# A minibinder interface with holo-[acyl-carrier-protein] synthase

The target was holo-[acyl-carrier-protein] synthase from Pseudomonadota.

Target sequence: MILGIGTDLVDSRRIANSLDRFGARFETRIFTEKEIETARNRPDPSLFYAKRFAVKEAVYKALSAAEVAGLGWREAETLNDPNGAPRLHLSGGCKTALERLTPEGYKASIHISLSDELPYAQAFVVISASMIQTGI

Starting binder sequence: QRRRYDIPKDRDELDKEFLEELIKWFINRFAGIDFDDIDVDVDVDGDDEFISGNYRVYVRLINIDGEEKYLIIVRRLPQ

Predicted starting complex, target first:
């Protein structure tokens, strides 16, 4: 079953402007230490950050039915696995919101898709649940 | 529709200009307002309230356990 859906479109030029004006102060308020480490090794850090920001916003929208206040940007972390695929990790209020959405006896799965067409980055998030199968 | 965000004030780097930037990103998240249409001018040393598009924004300076924080609340105006 589908628990929630979210999408977001981010203008990477707005990310670039915030980076130019505020530097590390902006980075540390929005992104995790691991996201920052990854971004700084990319040829276009603003586009990379725009993609990560789009995931955070799409996640927020997908979790909105849980009615959890104070969902922080750093609570939705996207990292690449060794194969380069993006993996989403939730913490804090975002993790609580996911738990509230997930029916008893079900396991939630989060699916993310990222795209860009400069200057825009887009994320699409689907939260699904499947029954936990015990035995067989 | 009402949304809340807490911004710790306990860092020397959180000046007026930077606080306004964070509020703009927060408003964009919850109000659906285009970032370019958002105009923010807040008092960093006190409480404030203003209108942005169809939304009323409240900024409260609060203290929880000795930590100062900005409480940001966005509420849709009635038609």
């Amino acid at each position: 079953m589908i628990l929630g859906i979210g999408t977001d479109l981010v203008d990477s030029r707005r990310i670039a402007n915030s980076l130019d004006r505020f530097g590390a102060r902006f980075e540390t308020r929005i992104f995790t230490e691991k996201e920052i480490e990854t971004a700084r090794n990319r040829p276009d850090p603003s586009l990379f950050y725009a993609k990560r920001f789009a995931v955070k916003e799409a996640v927020y929208k997908a979790l909105s039915a849980a009615e959890v206040a104070g969902l922080g940007w750093r609570e939705a972390e996207t990292l690449n696995d060794p194969n380069g695929a993006p993996r989403l990790h939730l913490s804090g209020g975002c993790k609580t919101a996911l738990e509230r959405l997930t029916p008893e006896g079900y396991k939630a799965s989060i699916h993310i898709s990222l795209s860009d067409e400069l200057p825009y980055a887009q994320a699409f998030v689907v939260i699904s649940a499947s029954m936990i199968q015990t035995g067989i | 529709q009402r949304r809340r965000y807490d911004i710790p004030k306990d860092r020397d780097e959180l000046d007026k200009e930077f606080l306004e930037e964070l509020i703009k990103w927060f408003i964009n998240r919850f109000a659906g307002i285009d970032f370019d249409d958002i105009d923010v001018d807040v008092d960093v040393d006190g409480d404030d309230e203003f209108i942005s598009g169809n939304y009323r924004v409240y900024v409260r300076l609060i203290n929880i356990d000795g930590e100062e924080k900005y409480l940001i609340i966005v509420r849709r105006l009635p038609q």

All structures and binding effects described here were predicted by computation, and none was measured in a laboratory.

## The first helix and the first strand

The first candidate combined the binder replacements Glu13→Met, Phe18→Tyr and Arg29→His, and was predicted to weaken binding. In the starting design, binder Glu13 lay against target Arg25, while binder Phe18 rested among target Phe22, Arg25, Phe26 and Arg29. The binder's own Arg29 formed a salt bridge with target Glu57 and touched target Tyr60 and Trp73. Histidine, shorter and usually neutral, would probably lose that bridge. However, the candidate could not be placed reliably on the target, and no single replacement could be blamed.

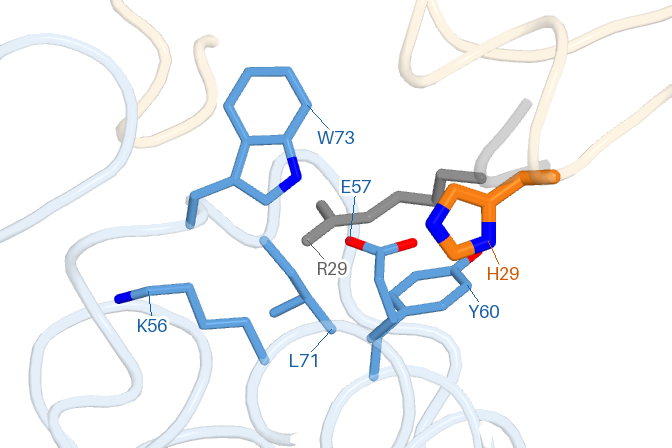
Binder Arg29→His is overlaid on the earlier pose near target Glu57, Tyr60 and Trp73, with the old side chain gray, the new one orange and target residues blue. Here and below, any dashes link polar atoms that lie close in one sampled model; some don't hold up in repeat predictions, and the text doesn't count them.

Asp15→Lys, in the binder's first helix, was expected to hurt binding. The aspartate had formed a salt bridge with target Arg25. No dependable bound structure emerged for the lysine, but reversing the charge plausibly turned an attraction into a repulsion. The starting design was retained.

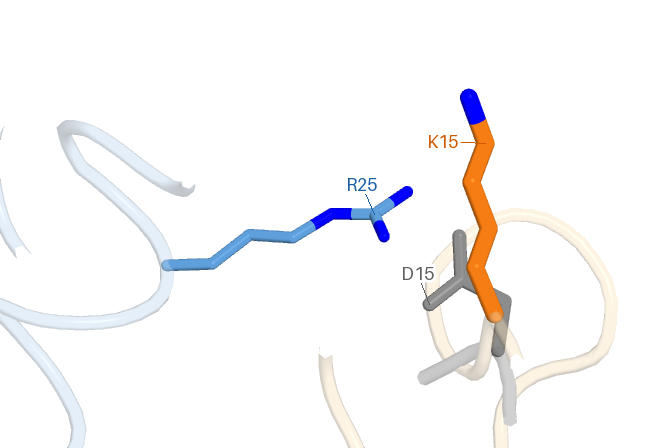
Binder Asp15→Lys is shown with target Arg25.

Arg3→Val, in the binder's first strand, was predicted to be tolerated, with essentially no change in standing. Arginine had leaned against target Tyr60, whereas valine found no lasting partner, and binder Phe30 also lost touch with that tyrosine. These contacts apparently contributed little at this stage. The replacement offered no gain and was not kept.

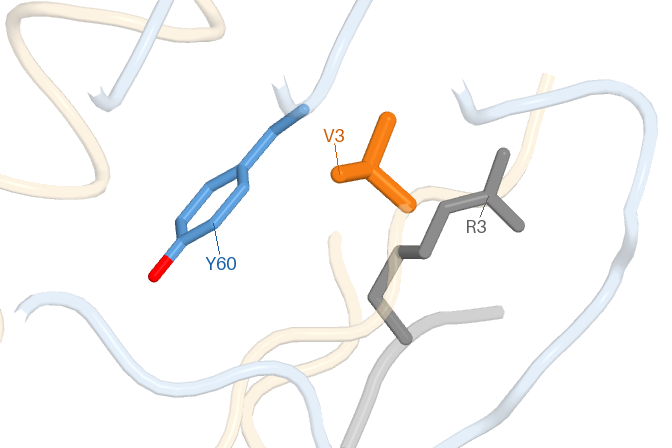
Binder Arg3→Val is shown with target Tyr60.

Asp6→His, further along the same strand, was favored by the calculation. The aspartate had made no consistent contact, but histidine settled against Gly70 in a target loop. Glycine leaves the backbone accessible, which may suit a flat ring better than a strongly hydrated carboxylate. Elsewhere, binder Phe26 gained contact with target Trp73, and binder Phe30 left target Tyr60. This candidate became the best design so far.

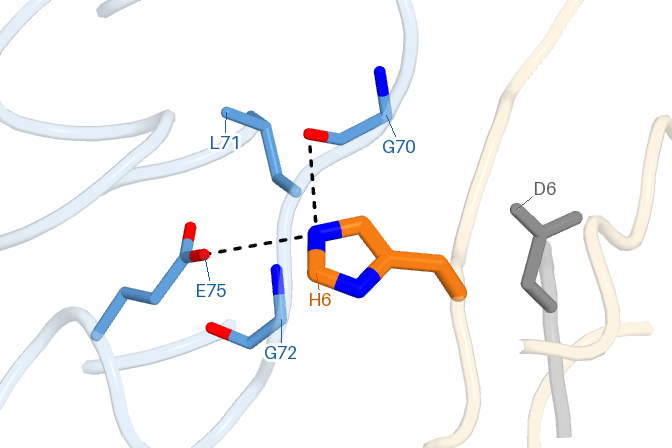
Binder Asp6→His appears beside target Gly70, Leu71, Gly72 and Glu75.

## The connecting loop and the helix face

With His6 in place, the binder replacement Asp15→Glu was predicted to be severely damaging. Glutamate preserved the charge that had paired with target Arg25 but added a methylene group, and the candidate had no trustworthy bound position. Charge alone thus seemed insufficient, and the reach of the side chain may also have mattered in this setting. Aspartate stayed.

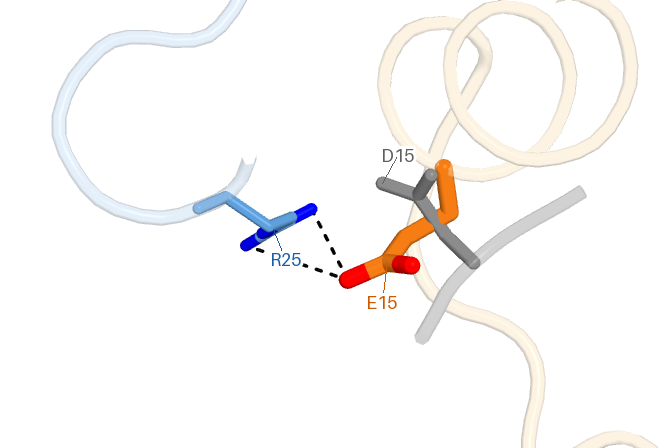
Binder Asp15→Glu is shown with target Arg25.

For Leu14→Ala, in the binder loop just before the helix, the predicted effect was strongly negative. Leucine had rested on target Arg29, whose hydrocarbon stem offers a nonpolar surface despite its charged tip. Alanine was probably too short to do the same, although the uncertain complex could not confirm this. The replacement was dropped.

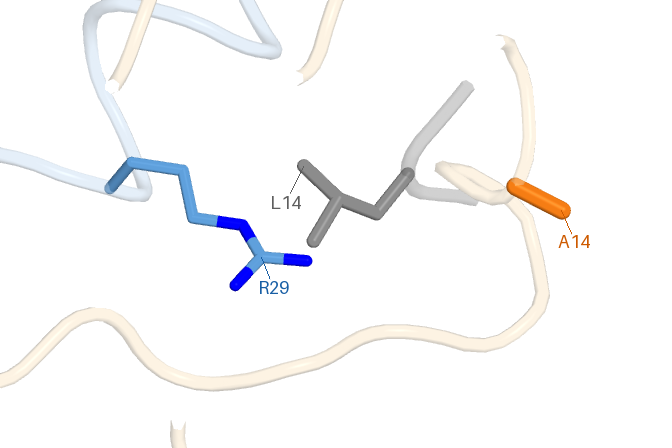
Binder Leu14→Ala is overlaid on the earlier pose beside target Arg29.

Phe26→Ile, in the binder helix, was predicted to strengthen binding. Both side chains touched target Trp73, so the visible differences lay around them. Binder Tyr5 reached target Tyr60, binder Ile7 reached target Trp73, and binder His6 formed a main-chain hydrogen bond with target Leu71. Meanwhile, binder Leu22 lost contact with target Arg29, and binder Trp25 with target Trp73. The smaller hydrophobic residue may have allowed the first strand to sit closer to the target. Ile26 joined His6 in the best design so far.

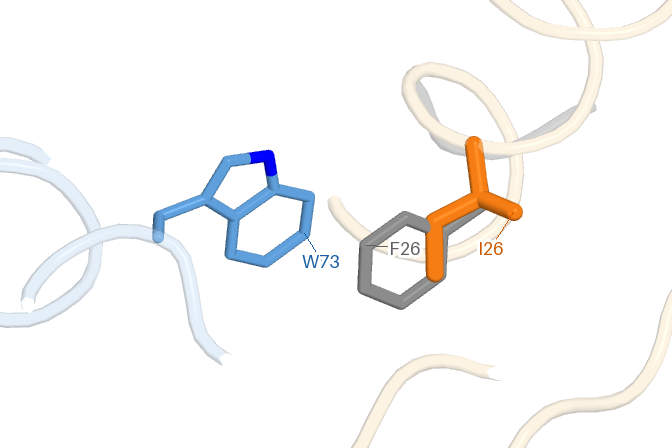
Binder Phe26→Ile appears beside target Trp73.

The next candidate carried Arg3→Tyr, Trp25→Phe and Asn54→Asp, and was disfavored by the calculation. Binder Arg3 had by now paired with target Glu57, although close to the like charge of target Lys61. Tyrosine touched target Ser64 instead. Binder Trp25 had lain among target Val10, Arg14, Ile15, Phe26 and Phe53 and hydrogen-bonded to target Ser18. Phenylalanine kept most of these neighbors but lost Val10 and, lacking the indole NH, the hydrogen bond. A salt bridge from binder Glu21 to target Arg14 also disappeared, while binder position 54 had no regular partner in either form. Any of these losses could have contributed, and none of the replacements was kept.

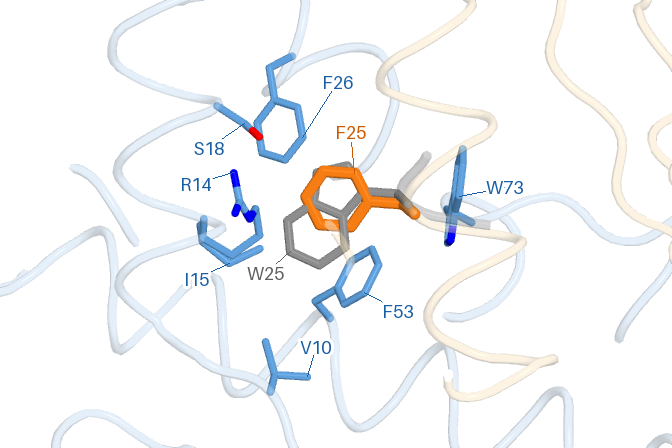
Binder Trp25→Phe is shown among target Val10, Arg14, Ile15, Ser18, Phe26, Phe53 and Trp73.

Leu14→Arg was expected to hurt binding greatly. The contact with target Arg29 vanished from this position, and the binder shifted. Binder Ile7 and Leu22 now touched that arginine and binder Asp10 paired with target Arg25, but binder Arg3 and Tyr5 lost their bonds to target Glu57, and Tyr5 left target Tyr60. A positive charge was probably unwelcome beside the target's arginines. Together with the alanine result, this suggested a need for nonpolar bulk, and leucine was retained.

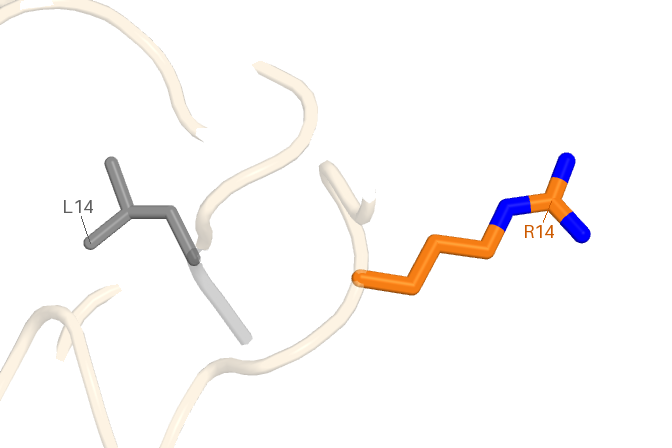
Binder Leu14→Arg is shown with the old binder overlaid on the new pose and no target residue near enough to draw.

Phe18→Val was predicted to be advantageous. The ring had touched target Phe22, Arg25, Phe26 and Arg29, whereas valine reached only Phe22 and Arg25. However, binder Leu22, a helical turn away, took up contact with target Phe26 and Arg29. Binder Glu21 also settled against target Ser18, although binder Glu17 lost its salt bridge with target Arg21. Removing bulk may have let the helix as a whole fit better, even though the replaced residue touched less. Val18 was carried forward.

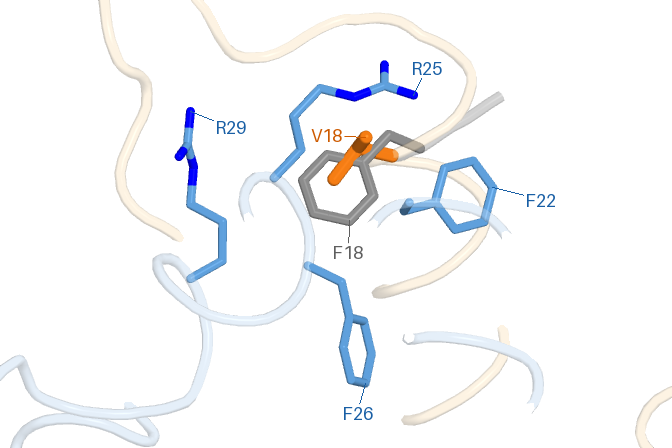
Binder Phe18→Val appears with target Phe22, Arg25, Phe26 and Arg29.

## The strand edge and the ends of the helix

Arg3→Leu, Arg4→Asp and Ile26→Lys together had a negative predicted effect. Binder position 3 still touched target Tyr60. At position 4, aspartate kept a backbone hydrogen bond to that tyrosine and met target Ala69, but lost the bonds to the main chain of target Val68 and Leu71. Binder Lys26 stayed against target Trp73 and paired with target Glu57. Binder Tyr5 gave up its own bond to Glu57 and engaged target Leu71, Gly72 and Trp73. The new contacts apparently did not repay the losses, though the individual effects could not be separated. The candidate was set aside.

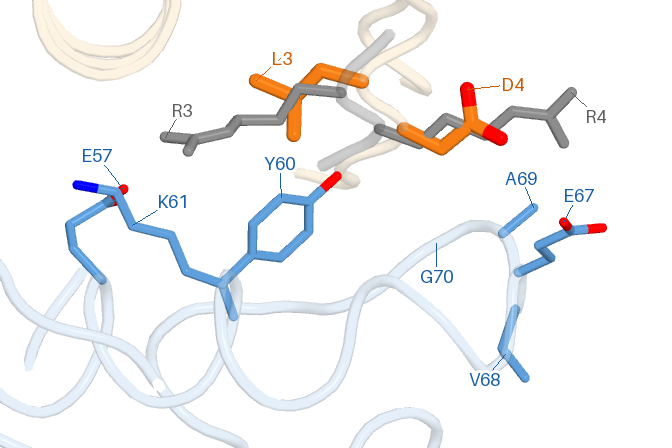
Binder Arg4→Asp and Arg3→Leu are shown near target Glu57, Tyr60, Lys61, Val68 and Ala69.

Asp15→Glu, now made in the design containing Ile26 and Val18, was predicted to weaken binding sharply. Aspartate had both rested against target Arg25 and formed a salt bridge with it. The glutamate candidate again lacked a reliable bound arrangement, consistent with a local geometry that suited the shorter acid. The best design so far was unchanged.

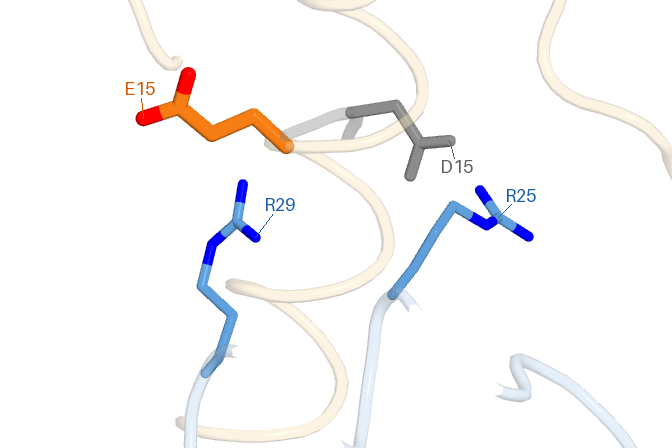
Binder Asp15→Glu is overlaid on the earlier pose near target Arg25 and Arg29.

A candidate combining Arg2→Glu, Asp15→Glu and Tyr58→Ile was expected to help binding. Binder Glu15 formed its salt bridge with target Arg29 instead of Arg25. Binder Asp12 and Leu14 came to lie against target Arg25, and binder Ile7 against target Arg29. Binder position 2, previously without a partner, only grazed target Tyr60, and position 58 made no persistent contact before or after.

Because Glu15 alone had been strongly disfavored, one or both accompanying replacements presumably changed its setting, but their contacts did not explain how. All three entered the best design so far as a group.

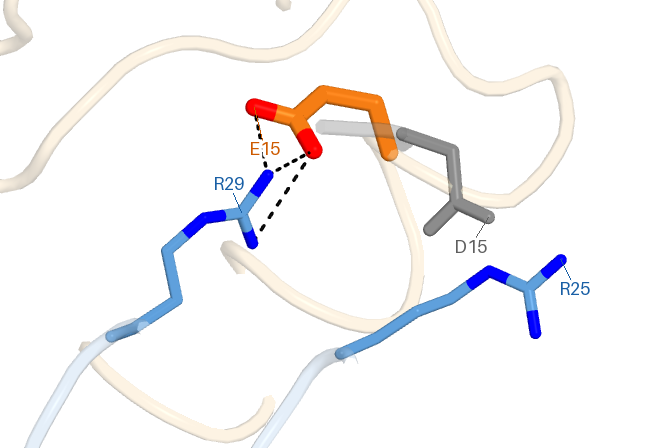
Binder Asp15→Glu is shown with target Arg25 and Arg29.

## The polar rim and the nonpolar center

Glu21→Asp, in the binder helix, was predicted to be about neutral. The shorter acid preserved the hydrogen bond to target Ser18, the salt bridge with target Arg21 and the contact with target Phe22. It lay less snugly against Ser18 but added a bridge to target Arg14. Exposed salt bridges compete with water, which may explain why another brought no clear benefit. Glutamate was retained.

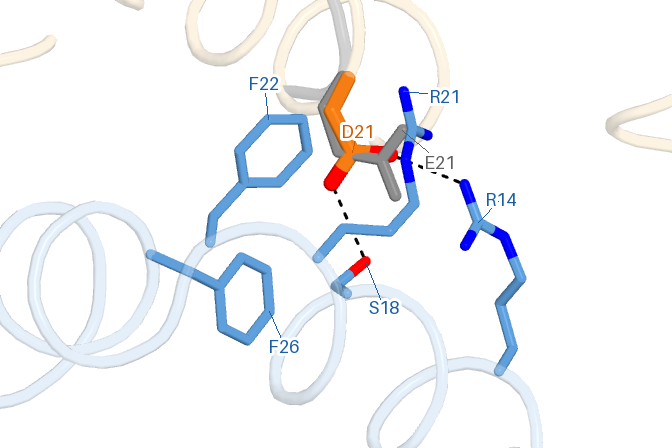
Binder Glu21→Asp appears among target Arg14, Ser18, Arg21, Phe22 and Phe26.

Arg4→Ser was neither favored nor disfavored by the calculation. The binder backbone here kept its hydrogen bonds to target Tyr60 and Leu71. Serine exchanged a contact with target Ala69 for a hydrogen bond to the main chain of target Gly70, and binder Tyr5 came to rest against target Glu57. Position 4 therefore seemed to work mainly through its backbone. The replacement was not adopted.

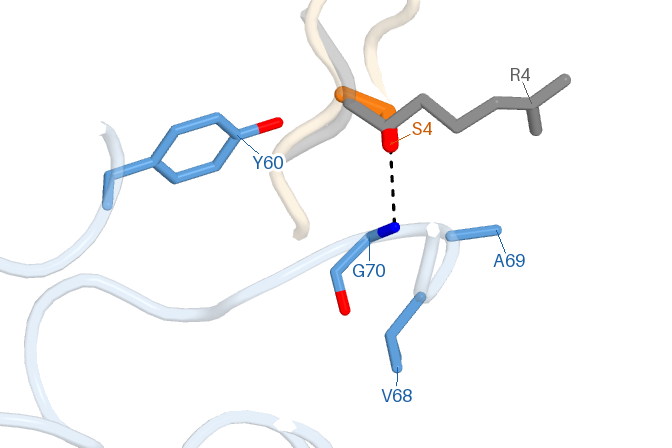
Binder Arg4→Ser is shown with target Tyr60, Val68, Ala69 and Gly70.

Glu17→Leu, Glu21→Lys and Leu22→Val were together predicted to be highly damaging. Both binder glutamates had touched target Phe22, and Glu21 had also bonded to target Ser18 and Arg21. Binder Leu22 had nestled among target Phe26, Arg29, Ile30 and Trp73. Lysine may have been repelled by target Arg21, and valine may have left a gap, but no credible complex was available to distinguish these causes. The candidate was discarded.

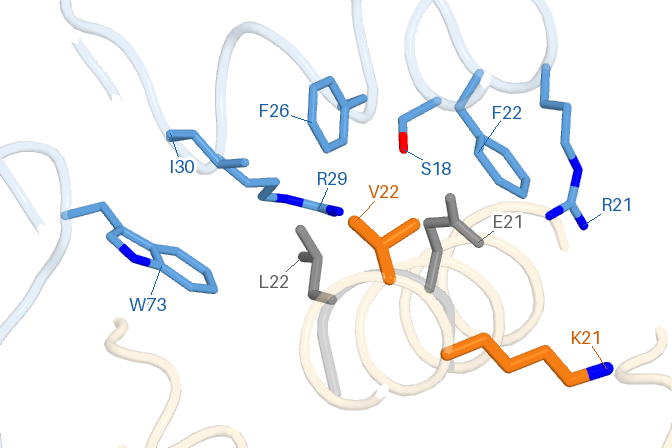
Binder Leu22→Val and Glu21→Lys are overlaid on the earlier pose near target Ser18, Arg21, Phe22, Phe26, Arg29, Ile30 and Trp73.

For Glu2→Asn, Ile7→Leu and Arg29→Ala, the combined predicted effect was strongly negative. Binder Glu2 had only brushed the target, while binder Ile7 had touched target Arg29 and Trp73. Binder Arg29 had by now formed a salt bridge with target Asp8, bonded to the backbone of target Leu9, and lain along target Phe53 and Glu57. Alanine could supply neither the charge nor the reach. That was a plausible cause, but the candidate's placement was uncertain and the replacement was never tested alone. The best design so far stood.

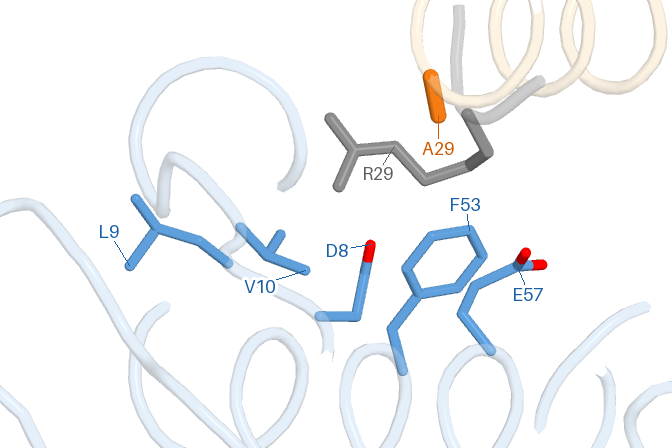
Binder Arg29→Ala is overlaid on the earlier pose near target Asp8, Leu9, Val10, Phe53 and Glu57.

## The interface as a whole

The best design overall carried Arg2→Glu, Asp6→His, Asp15→Glu, Phe18→Val, Phe26→Ile and Tyr58→Ile. The calculation favored it over the start by a wide margin and modelled its interface with confidence.

Final binder sequence: QERRYHIPKDRDELEKEVLEELIKWIINRFAGIDFDDIDVDVDVDGDDEFISGNYRVIVRLINIDGEEKYLIIVRRLPQ

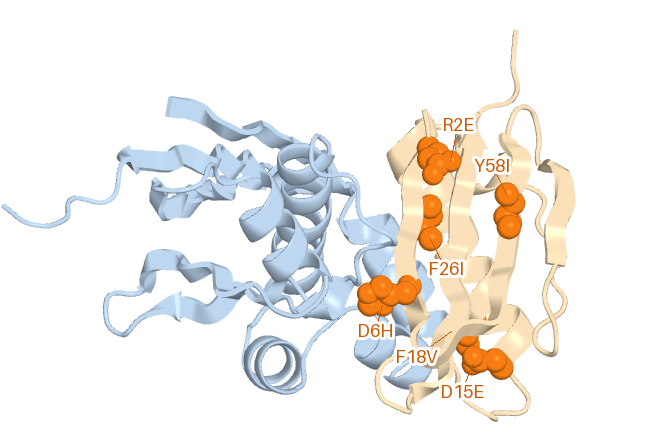
The whole final complex is shown with the target pale blue, the binder pale orange and the side chains that differ from the start as orange spheres.

The predictions favored a binder helix with a nonpolar face of well-matched sizes. Binder Trp25 occupied the patch around target Ile15, Phe26 and Phe53 while bonding to Ser18, and binder Leu22 reached target Ile30 and Trp73. At binder positions 18 and 26, valine and isoleucine respectively were preferred to phenylalanine. Alongside the helix, the favored strand used the backbones of binder residues 4 and 6 to bond to target Leu71, with histidine against the target's glycine-containing loop and binder Tyr5 and Ile7 against target Trp73.

Around this center, the predictions favored complementary charge: acids at binder positions 15 and 21 facing the target's arginines, and binder Arg29 near target Asp8 and Glu57. Either acid served at position 21, whereas glutamate at position 15 was favored only in the company of Glu2 and Ile58. The changes to avoid, on these predictions, were placing positive charge at binder positions 14 or 15, shrinking binder Leu14, and lengthening binder Asp15 on its own. Shortening binder Leu22, Trp25 or Arg29 also looked unfavorable, although that evidence came only from combined replacements.